# Reading a nanobody interface through its edits

The target is a PilZ domain-containing protein from Methylobacteriaceae.

Target sequence: MADWREAVSRGDRPARTPSPKRFRVMQQGRIVLGPEHLLPCIVRDLSPRGASLRLPRPTALPERFDLVIAGHELRTVAVQLRWQRADFAGVTFLPRD

Starting nanobody, numbered sequentially rather than by an antibody scheme: QVQLQESGGGLVQPGGSLRLSCAASGLTFSNYVFGWFRQAPGKEREFVAMILAKGGSTDYADSVKGRFTISRDNGKNTVYLQMDSLKPEDTAVYYCAAVKNLYDSSPGGIGYASWGQGTQVTVSS

The two are predicted to dock like this:
């Protein structure tokens, strides 16, 4: 039986396979709202396809934005907003072609 | 090809100050987010400060807020970290990192940082 956690990173599992569990990471992030505007956040949970974020306060987010993750590495990732409720938001990672 | 060179590290007593510099080349400087990170022996590298591309919004790790200031000089392609009120806990190799700002060009993808070689800061009596 294949390990479904490892197969999720490739995105090739059958529809009946459970979605991969998000891992709680509690890393610092920044949402880039414009060239002079960033919003600090906490990356709460992380999976190969997306993340959940905690904002310092309820703030309307655009449909797409860059997330800067600045823990022990410095990375930017383009994301799609999927849901937002109070000071929490869910995003998926956008591929770059 | 992006190249980053840190300088300005050294030995300083507690309560002292240093200014680190990061000279950048091989890039369009105004399109990059810059960060300072540090790594003490036996520890993981940790975030210190960052400055957004053009316009220059900044953010800091809680442990350095009010003591450290990141800035950039676009005319000299250089990023600075002014470190004041230094403590022994600030002892580390300090690294400059640069990652392309994706927001202004096109949404999508992952930006990975280029890193400098590091400069040692030692705070000791």
């Amino acid at each position: 039986m294949a390990d479904w956690r490892e197969a999720v990173s490739r995105g090739d599992r059958p529809a009946r396979t459970p979605s991969p569990k998000r891992f709680r990471v509690m890393q610092q992030g920044r949402i880039v709202l414009g060239p002079e505007h960033l919003l600090p956040c906490i990356v709460r949970d992380l999976s190969p396809r997306g993340a959940s974020l905690r904002l310092p306060r309820p703030t309307a987010l655009p449909e797409r934005f860059d997330l800067v993750i600045a823990g022990h590495e410095l990375r930017t990732v383009a994301v799609q907003l999927r849901w937002q409720r109070a000071d929490f938001a869910g995003v998926t990672f956008l591929p770059r072609d | 090809q992006v190249q980053l060179q840190e300088s300005g590290g050294g030995l300083v007593q507690p309560g002292g100050s240093l200014r680190l510099s990061c000279a950048a080349s091989g890039l369009t400087f105004s399109n990059y987010v810059f960060g300072w990170f540090r790594q003490a022996p036996g520890k993981e590298r940790e975030f210190v400060a960052m400055i957004l591309a053009k316009g220059g919004s900044t953010d800091y790790a809680d442990s350095v807020k009010g003591r450290f200031t990141i800035s950039r000089d676009n005319g000299k392609n250089t990023v600075y970290l002014q470190m004041d009120s230094l403590k022994p806990e600030d002892t580390a190799v300090y690294y400059c990192a640069a990652v392309k700002n994706l927001y202004d060009s096109s949404p999508g993808g992952i930006g990975y940082a280029s890193w400098g070689q590091g400069t040692q800061v030692t705070v000791s009596s």

All structures and outcomes here are computed, so each verdict reflects a modelled interface and no laboratory measurement.

## CDR2 and the glycines of CDR3

The first mutant is M50W/L52Y/G108Y/G111Q. In the binder's CDR2, M50 rests on target R30 and V68, and L52 on target L38. In CDR3, G108 grazes the surface, while G111 forms a backbone hydrogen bond with target T76. Predicted binding is weaker, so the starting design remains the current lead. The mutant has no reliable pose, and crowding by four larger side chains is only a possible explanation.

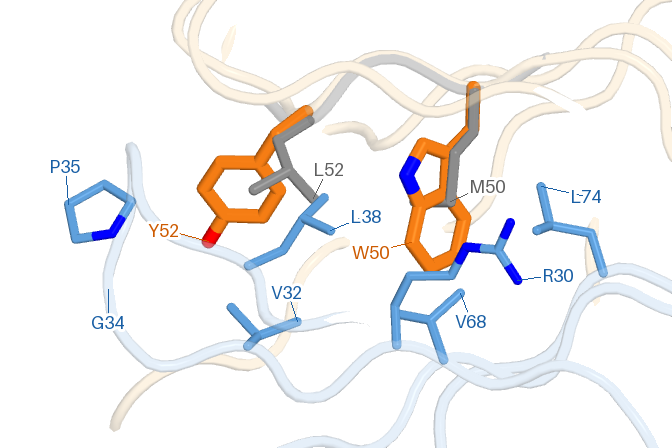
M50W/L52Y overlaid on the earlier pose near target R30, L38 and V68, with old side chains gray, new ones orange and target residues blue. Throughout, dashed lines are the polar contacts of just the one model drawn; only those that persist from model to model count as bonds in the text.

In G35I/K100Q/G109V/G111H, binder G35 and K100 start out brushing target L74 and T76, respectively. G109 pairs with the backbone of target A78 and L94, and G111 with that of T76. Computed binding goes down sharply. The complex cannot be placed confidently, perhaps because the edits disturb this backbone pairing.

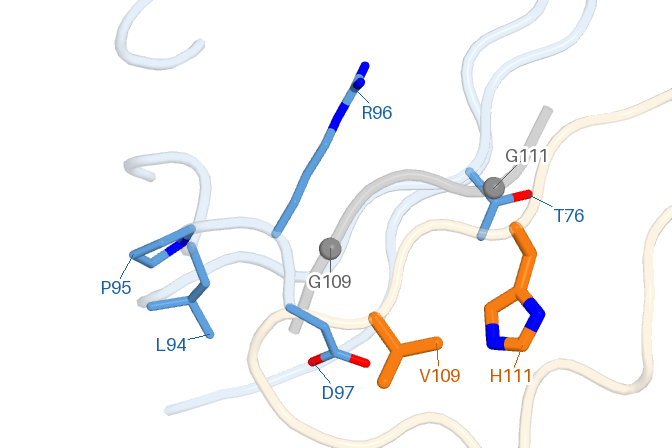
G109V/G111H beside target T76, L94, P95 and R96.

L52G/G109R removes the side chain covering target L38 and adds a long one beside target A78 and L94. The pair is expected to reduce affinity. No dependable pose emerges to distinguish lost hydrophobic packing from a poorly accommodated arginine.

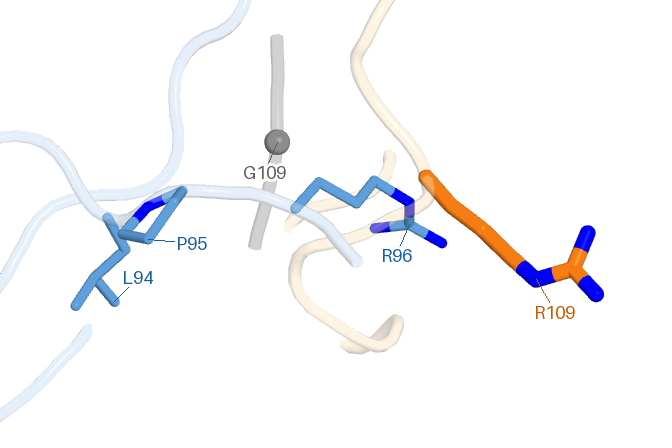
G109R overlaid on the earlier pose near target L94, P95 and R96.

G108S/G109R combines the same arginine with an edit at G108, which skims target A78 and L94 through R96. Predicted binding is about the same, and neither edit is kept. S108 has no steady partner, while R109 retains the backbone bond to target A78 and lies against L94 and P95. Arginine can evidently fit here, which suggests that L52G is the liability in the previous mutant.

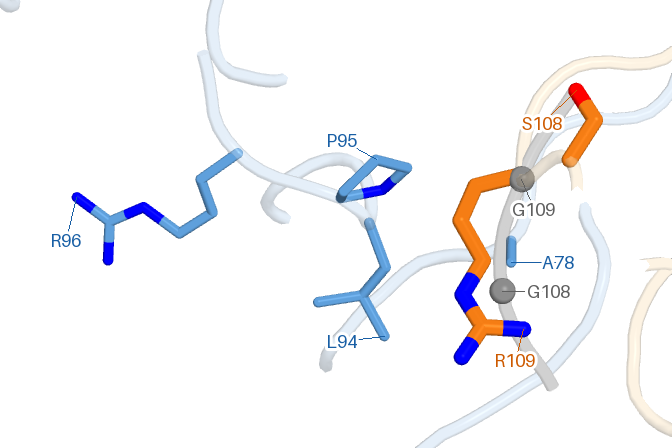
G108S/G109R with target A78, L94, P95 and R96.

Next comes S57K/D104Y/P107Q/Y112F. Binder S57 touches target E36 and L38 and hydrogen-bonds to the E36 backbone. In CDR3, D104 has no steady contact, P107 grazes target R96, and Y112 leans on target R75. Computed binding goes up, and this mutant becomes the current lead. K57 keeps the packing but loses the hydrogen bond, and contacts at the other three positions change little. Lysine may suit the acidic target E36, but no salt bridge appears, and the contacts do not explain the gain.

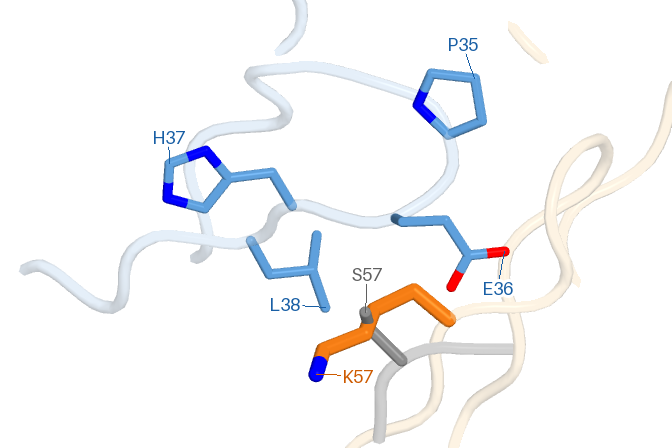
S57K beside the target segment from P35 to L38.

## Around target L74 and T76

A97G/S105I alters binder A97, whose methyl group meets target L74, and S105, which has no consistent target partner. Predicted binding is much weaker, and the pose is uncertain. Glycine could cost a hydrophobic contact and loosen the base of CDR3, though the isoleucine may also disturb the loop.

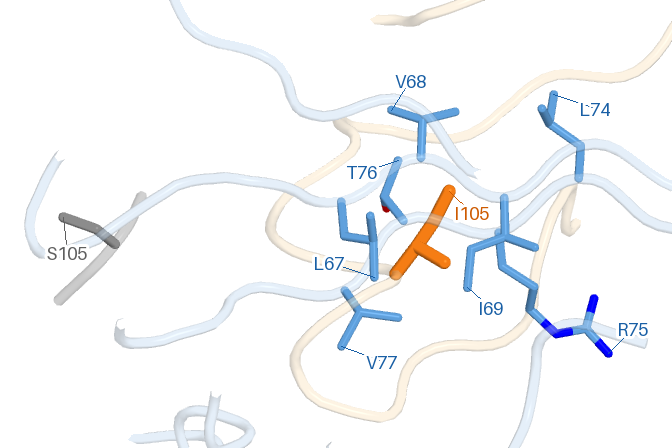
S105I overlaid on the earlier pose, with target V68, L74, R75 and T76.

A97P/V99Q changes the same alanine together with V99, which sits against target L74 and T76. These edits are expected to reduce affinity greatly. With no trustworthy pose, the reasoning rests on chemistry: proline removes a backbone hydrogen-bond donor, and glutamine brings a polar amide to a leucine contact. Either could be costly.

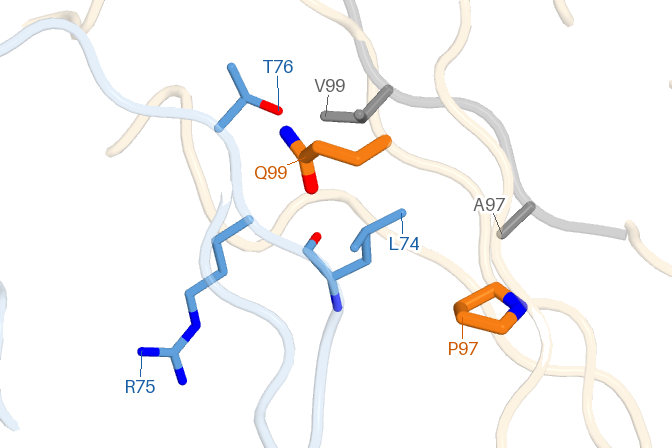
A97P/V99Q with target L74, R75 and T76.

G55F/G111N gives side chains to two binder glycines, one just reaching target P35 and E36, the other backbone-paired with target T76. Predicted binding is stronger, and both edits enter the current lead. F55 now lies against target P35 and E36. N111 preserves the backbone pairing and adds hydrogen bonds to target T76 and R96. Elsewhere, binder I110 gains contact with target F93, while some contacts disappear, including backbone bonds to target G71 and D66. An aromatic ring on proline and a short amide beside threonine are both plausible sources of the gain.

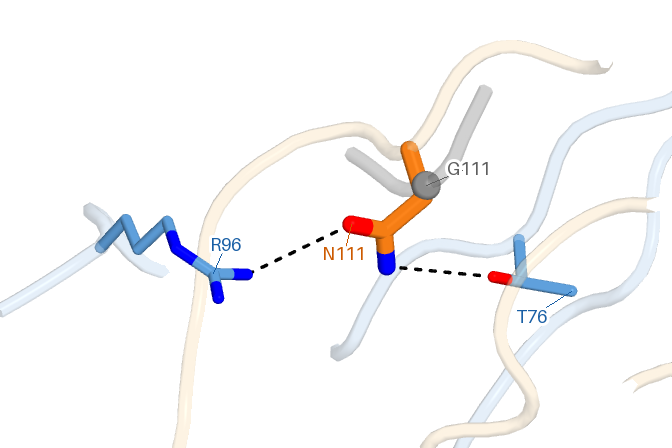
G111N with target T76 and R96.

N101L/F112Y changes N101, which lacks a steady contact, and restores tyrosine where F112 meets target R75. The combination is expected to enhance affinity and is carried forward. L101 settles against target D66 and T76, while Y112 stays on target R75, touches D3 and hydrogen-bonds to the D3 backbone. Both edits appear to extend the interface, so the credit cannot be divided. The reversal also shows why the earlier Y112F need not have helped the mutant that carried it.

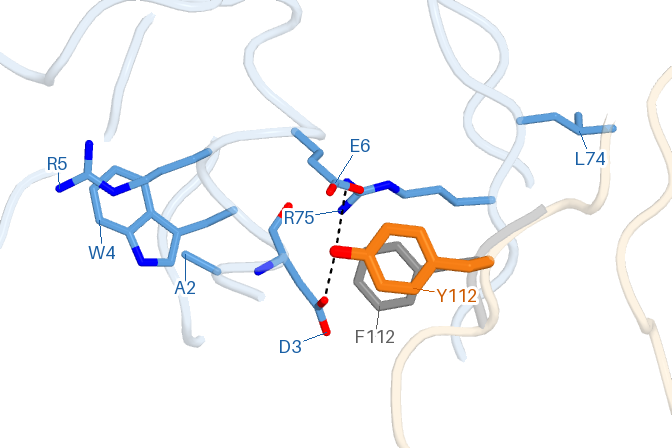
F112Y among target D3, L74 and R75.

## The target loops at P35 and L94

In L52I/G109I, the old leucine contacts target L38, and the glycine bonds to the backbone of target L94. Computed binding goes down. I52 still reaches target L38, but I109 loses the backbone bond and makes only glancing contacts. Isoleucine, like the valine tried earlier, branches close to the backbone and may restrict this loop in a way that arginine does not.

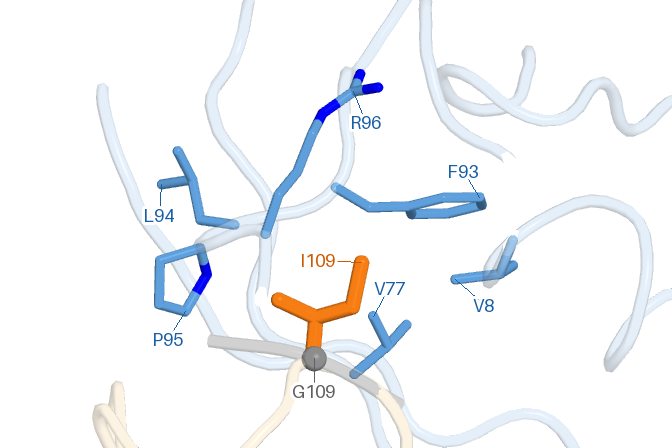
G109I near target V77, F93, L94 and R96.

V33P/G108H edits two lightly engaged binder residues: V33 in CDR1, near target L74 and T76, and G108, near target L94 through R96. Predicted binding is far weaker, with no well-defined pose. Proline may distort CDR1, or histidine may fit poorly where the smaller serine was tolerated.

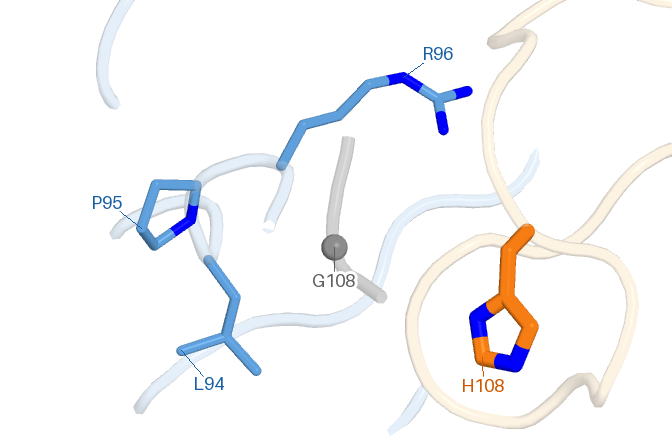
G108H overlaid on the earlier pose beside target L94, P95 and R96.

F55K/A97M replaces the ring on target P35 and the methyl group on target L74. Computed binding is essentially unchanged, so the current lead stays. K55 contacts target P35 and E36, and M97 contacts target E73 and L74. Some packing is gained elsewhere, but binder R45 loses its salt bridge to target E73, so gains and losses may cancel. Position 97 apparently has room for a longer, flexible side chain.

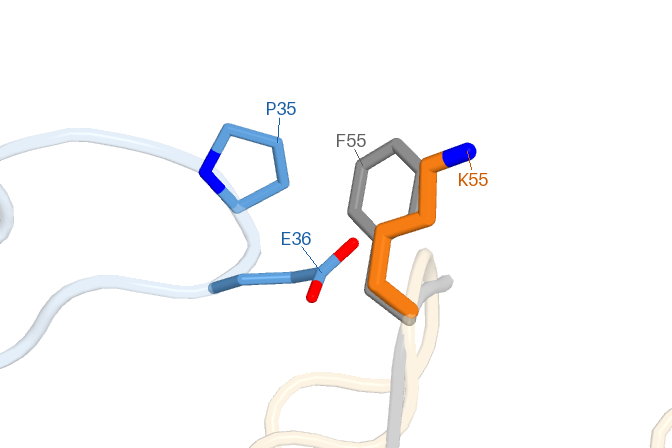
F55K beside target P35 and E36.

## Across the target's strands

G35I/M50Y/K57H/V99L spans all three CDRs. G35 skims target L74, M50 meets target R30 and V68, K57 touches target E36 and L38, and V99 covers target L74 through T76. The mutant is expected to reduce affinity substantially. L99 adds target V68, but Y50 trades both methionine contacts for target L38, which H57 no longer reaches. In the binder framework, F37 loses target A70 and E73, and R45 loses its salt bridge. The added bulk may shift how the nanobody sits.

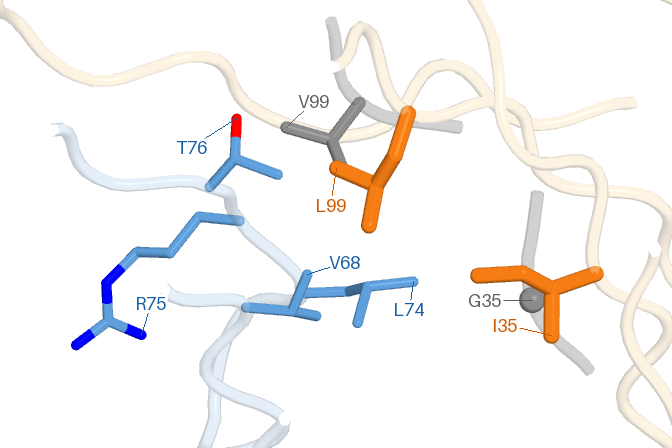
G35I/V99L with target V68, L74, R75 and T76.

Y103V/I110F shrinks the binder residue on target V32 and enlarges the one against target R75, V77 and F93. Computed binding goes down steeply. V103 gives up target V32 but makes a backbone bond to D66, and F110 keeps its partners while adding a backbone bond to target R96. Binder F37, L101 and W115 each lose an interaction. The new hydrogen bonds seem unable to offset a poorer overall fit.

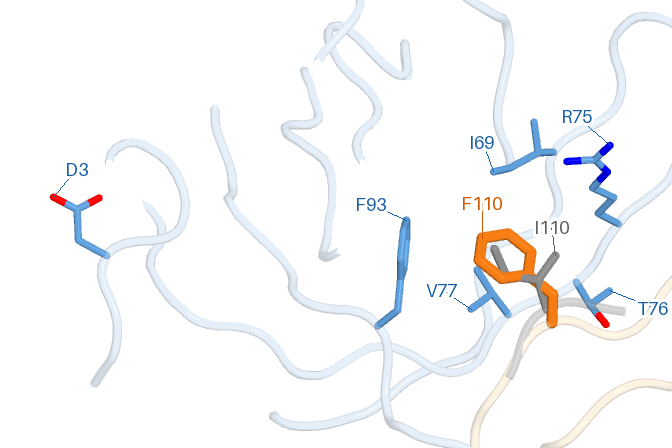
I110F among target R75, V77 and F93.

V33P/M50E/K100G/N111T revisits V33, near target L74 and T76, and M50, on target R30 and V68. It also changes K100 and N111, both hydrogen-bonded to target T76. Predicted binding is much weaker, and no convincing pose results. V33P is a recurring suspect, though placing glutamate's charge beside the nonpolar target V68 could also hurt.

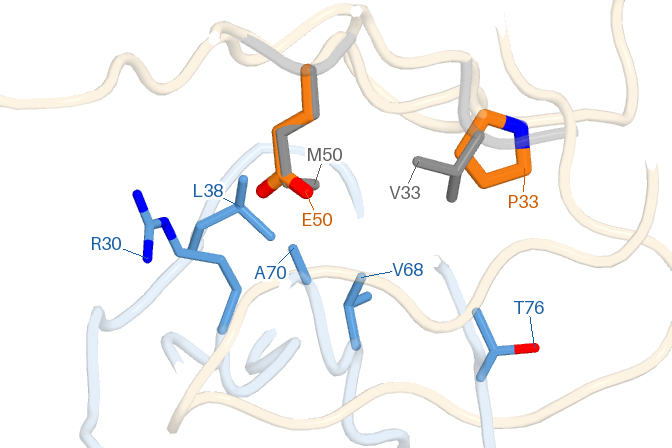
V33P/M50E overlaid on the earlier pose near target R30, V68 and T76.

In D59W/V99I/L101I/N111T, the original D59 forms a salt bridge with target R30. Binder V99 and L101 both rest on target T76, to which N111 hydrogen-bonds. Computed binding goes down by a wide margin. W59 touches target R30 and L38 but cannot pair charges, and I99 keeps the valine's contacts. I101 makes only faint contact, T111 retains only the backbone bond, and binder M50 leaves target R30 and V68. Several losses probably add up.

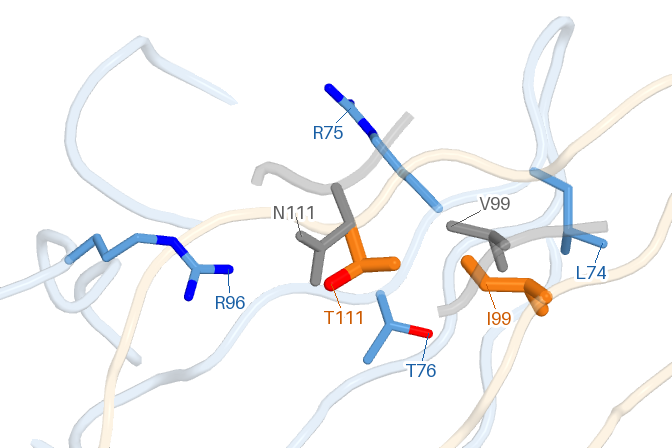
V99I/N111T with target L74, R75, T76 and R96.

A98Y/I110S/Y112W/A113E lies wholly in CDR3. A98 grazes target L74, while A113 both touches that leucine and pairs with its backbone. I110 contacts target R75, V77 and F93, and Y112 engages target D3 and R75. The set is expected to reduce affinity severely. The pose is unresolved, but polar serine and charged glutamate seem ill suited to these largely hydrophobic contacts.

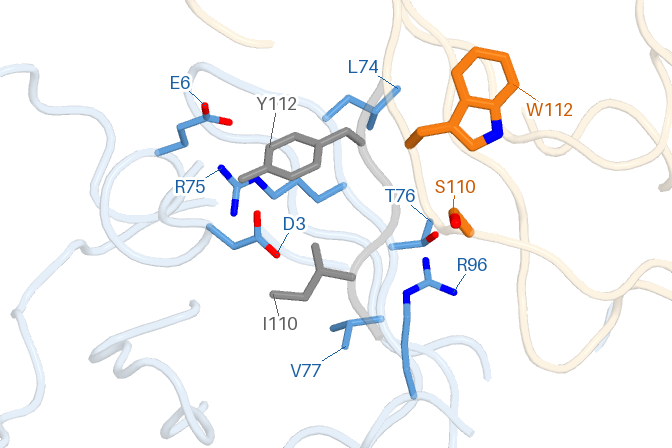
I110S/Y112W overlaid on the earlier pose near target D3, R75 and V77.

M50Y/L52W puts aromatic rings where methionine meets target R30 and V68 and leucine meets target L38. Predicted binding is far weaker. Both positions keep their partners, while Y50 adds target A70 and W52 adds target V32 and P35. The contacts do not explain the loss, though the large, rigid rings may introduce strain.

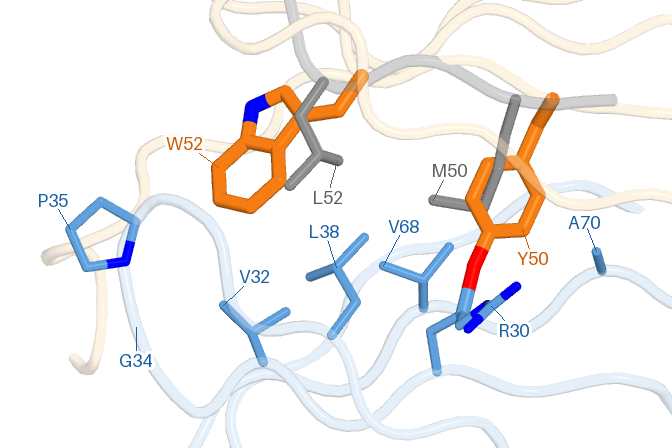
M50Y/L52W with target R30, V32, P35, L38, V68 and A70.

## The whole interface

The best design carries G55F/S57K/N101L/D104Y/P107Q/G111N, with position 112 back at its original tyrosine. Its modelled interface is confident, and its predicted binding is far stronger than that of the starting nanobody.

Final sequence: QVQLQESGGGLVQPGGSLRLSCAASGLTFSNYVFGWFRQAPGKEREFVAMILAKFGKTDYADSVKGRFTISRDNGKNTVYLQMDSLKPEDTAVYYCAAVKLLYYSSQGGINYASWGQGTQVTVSS

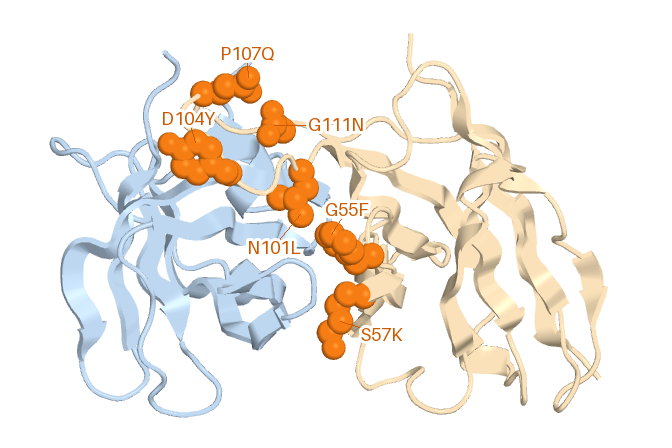
The final complex, with the target pale blue, the binder pale orange and side chains that differ from the start as orange spheres.

The predictions favor a binder that covers the target strand from L74 to V77 with nonpolar side chains while pairing with its backbone. Binder F37, A97, V99 and A113 surround target L74, L101 meets target T76, and I110 reaches target V77 and F93. A short amide at binder position 111 and tyrosine at 112 supply hydrogen bonds to target T76 and D3, while G109 pairs with target L94.

In CDR2, the predictions favor medium-sized hydrophobic residues at 50 and 52, against target V68 and L38, and an acidic residue at 59 facing target R30. F55 and K57 cover target P35, E36 and L38, although a ring at 55 does not appear essential. Framework R45 and W115 engage target E73.

The modelled results argue against aromatic bulk at binder positions 50 and 52, glycine at 52 or 97, proline at 33 or 97, valine or isoleucine at 109, and polar replacements at 99, 110 or 113. Every mutant combines several edits, so these preferences remain inferences about individual positions.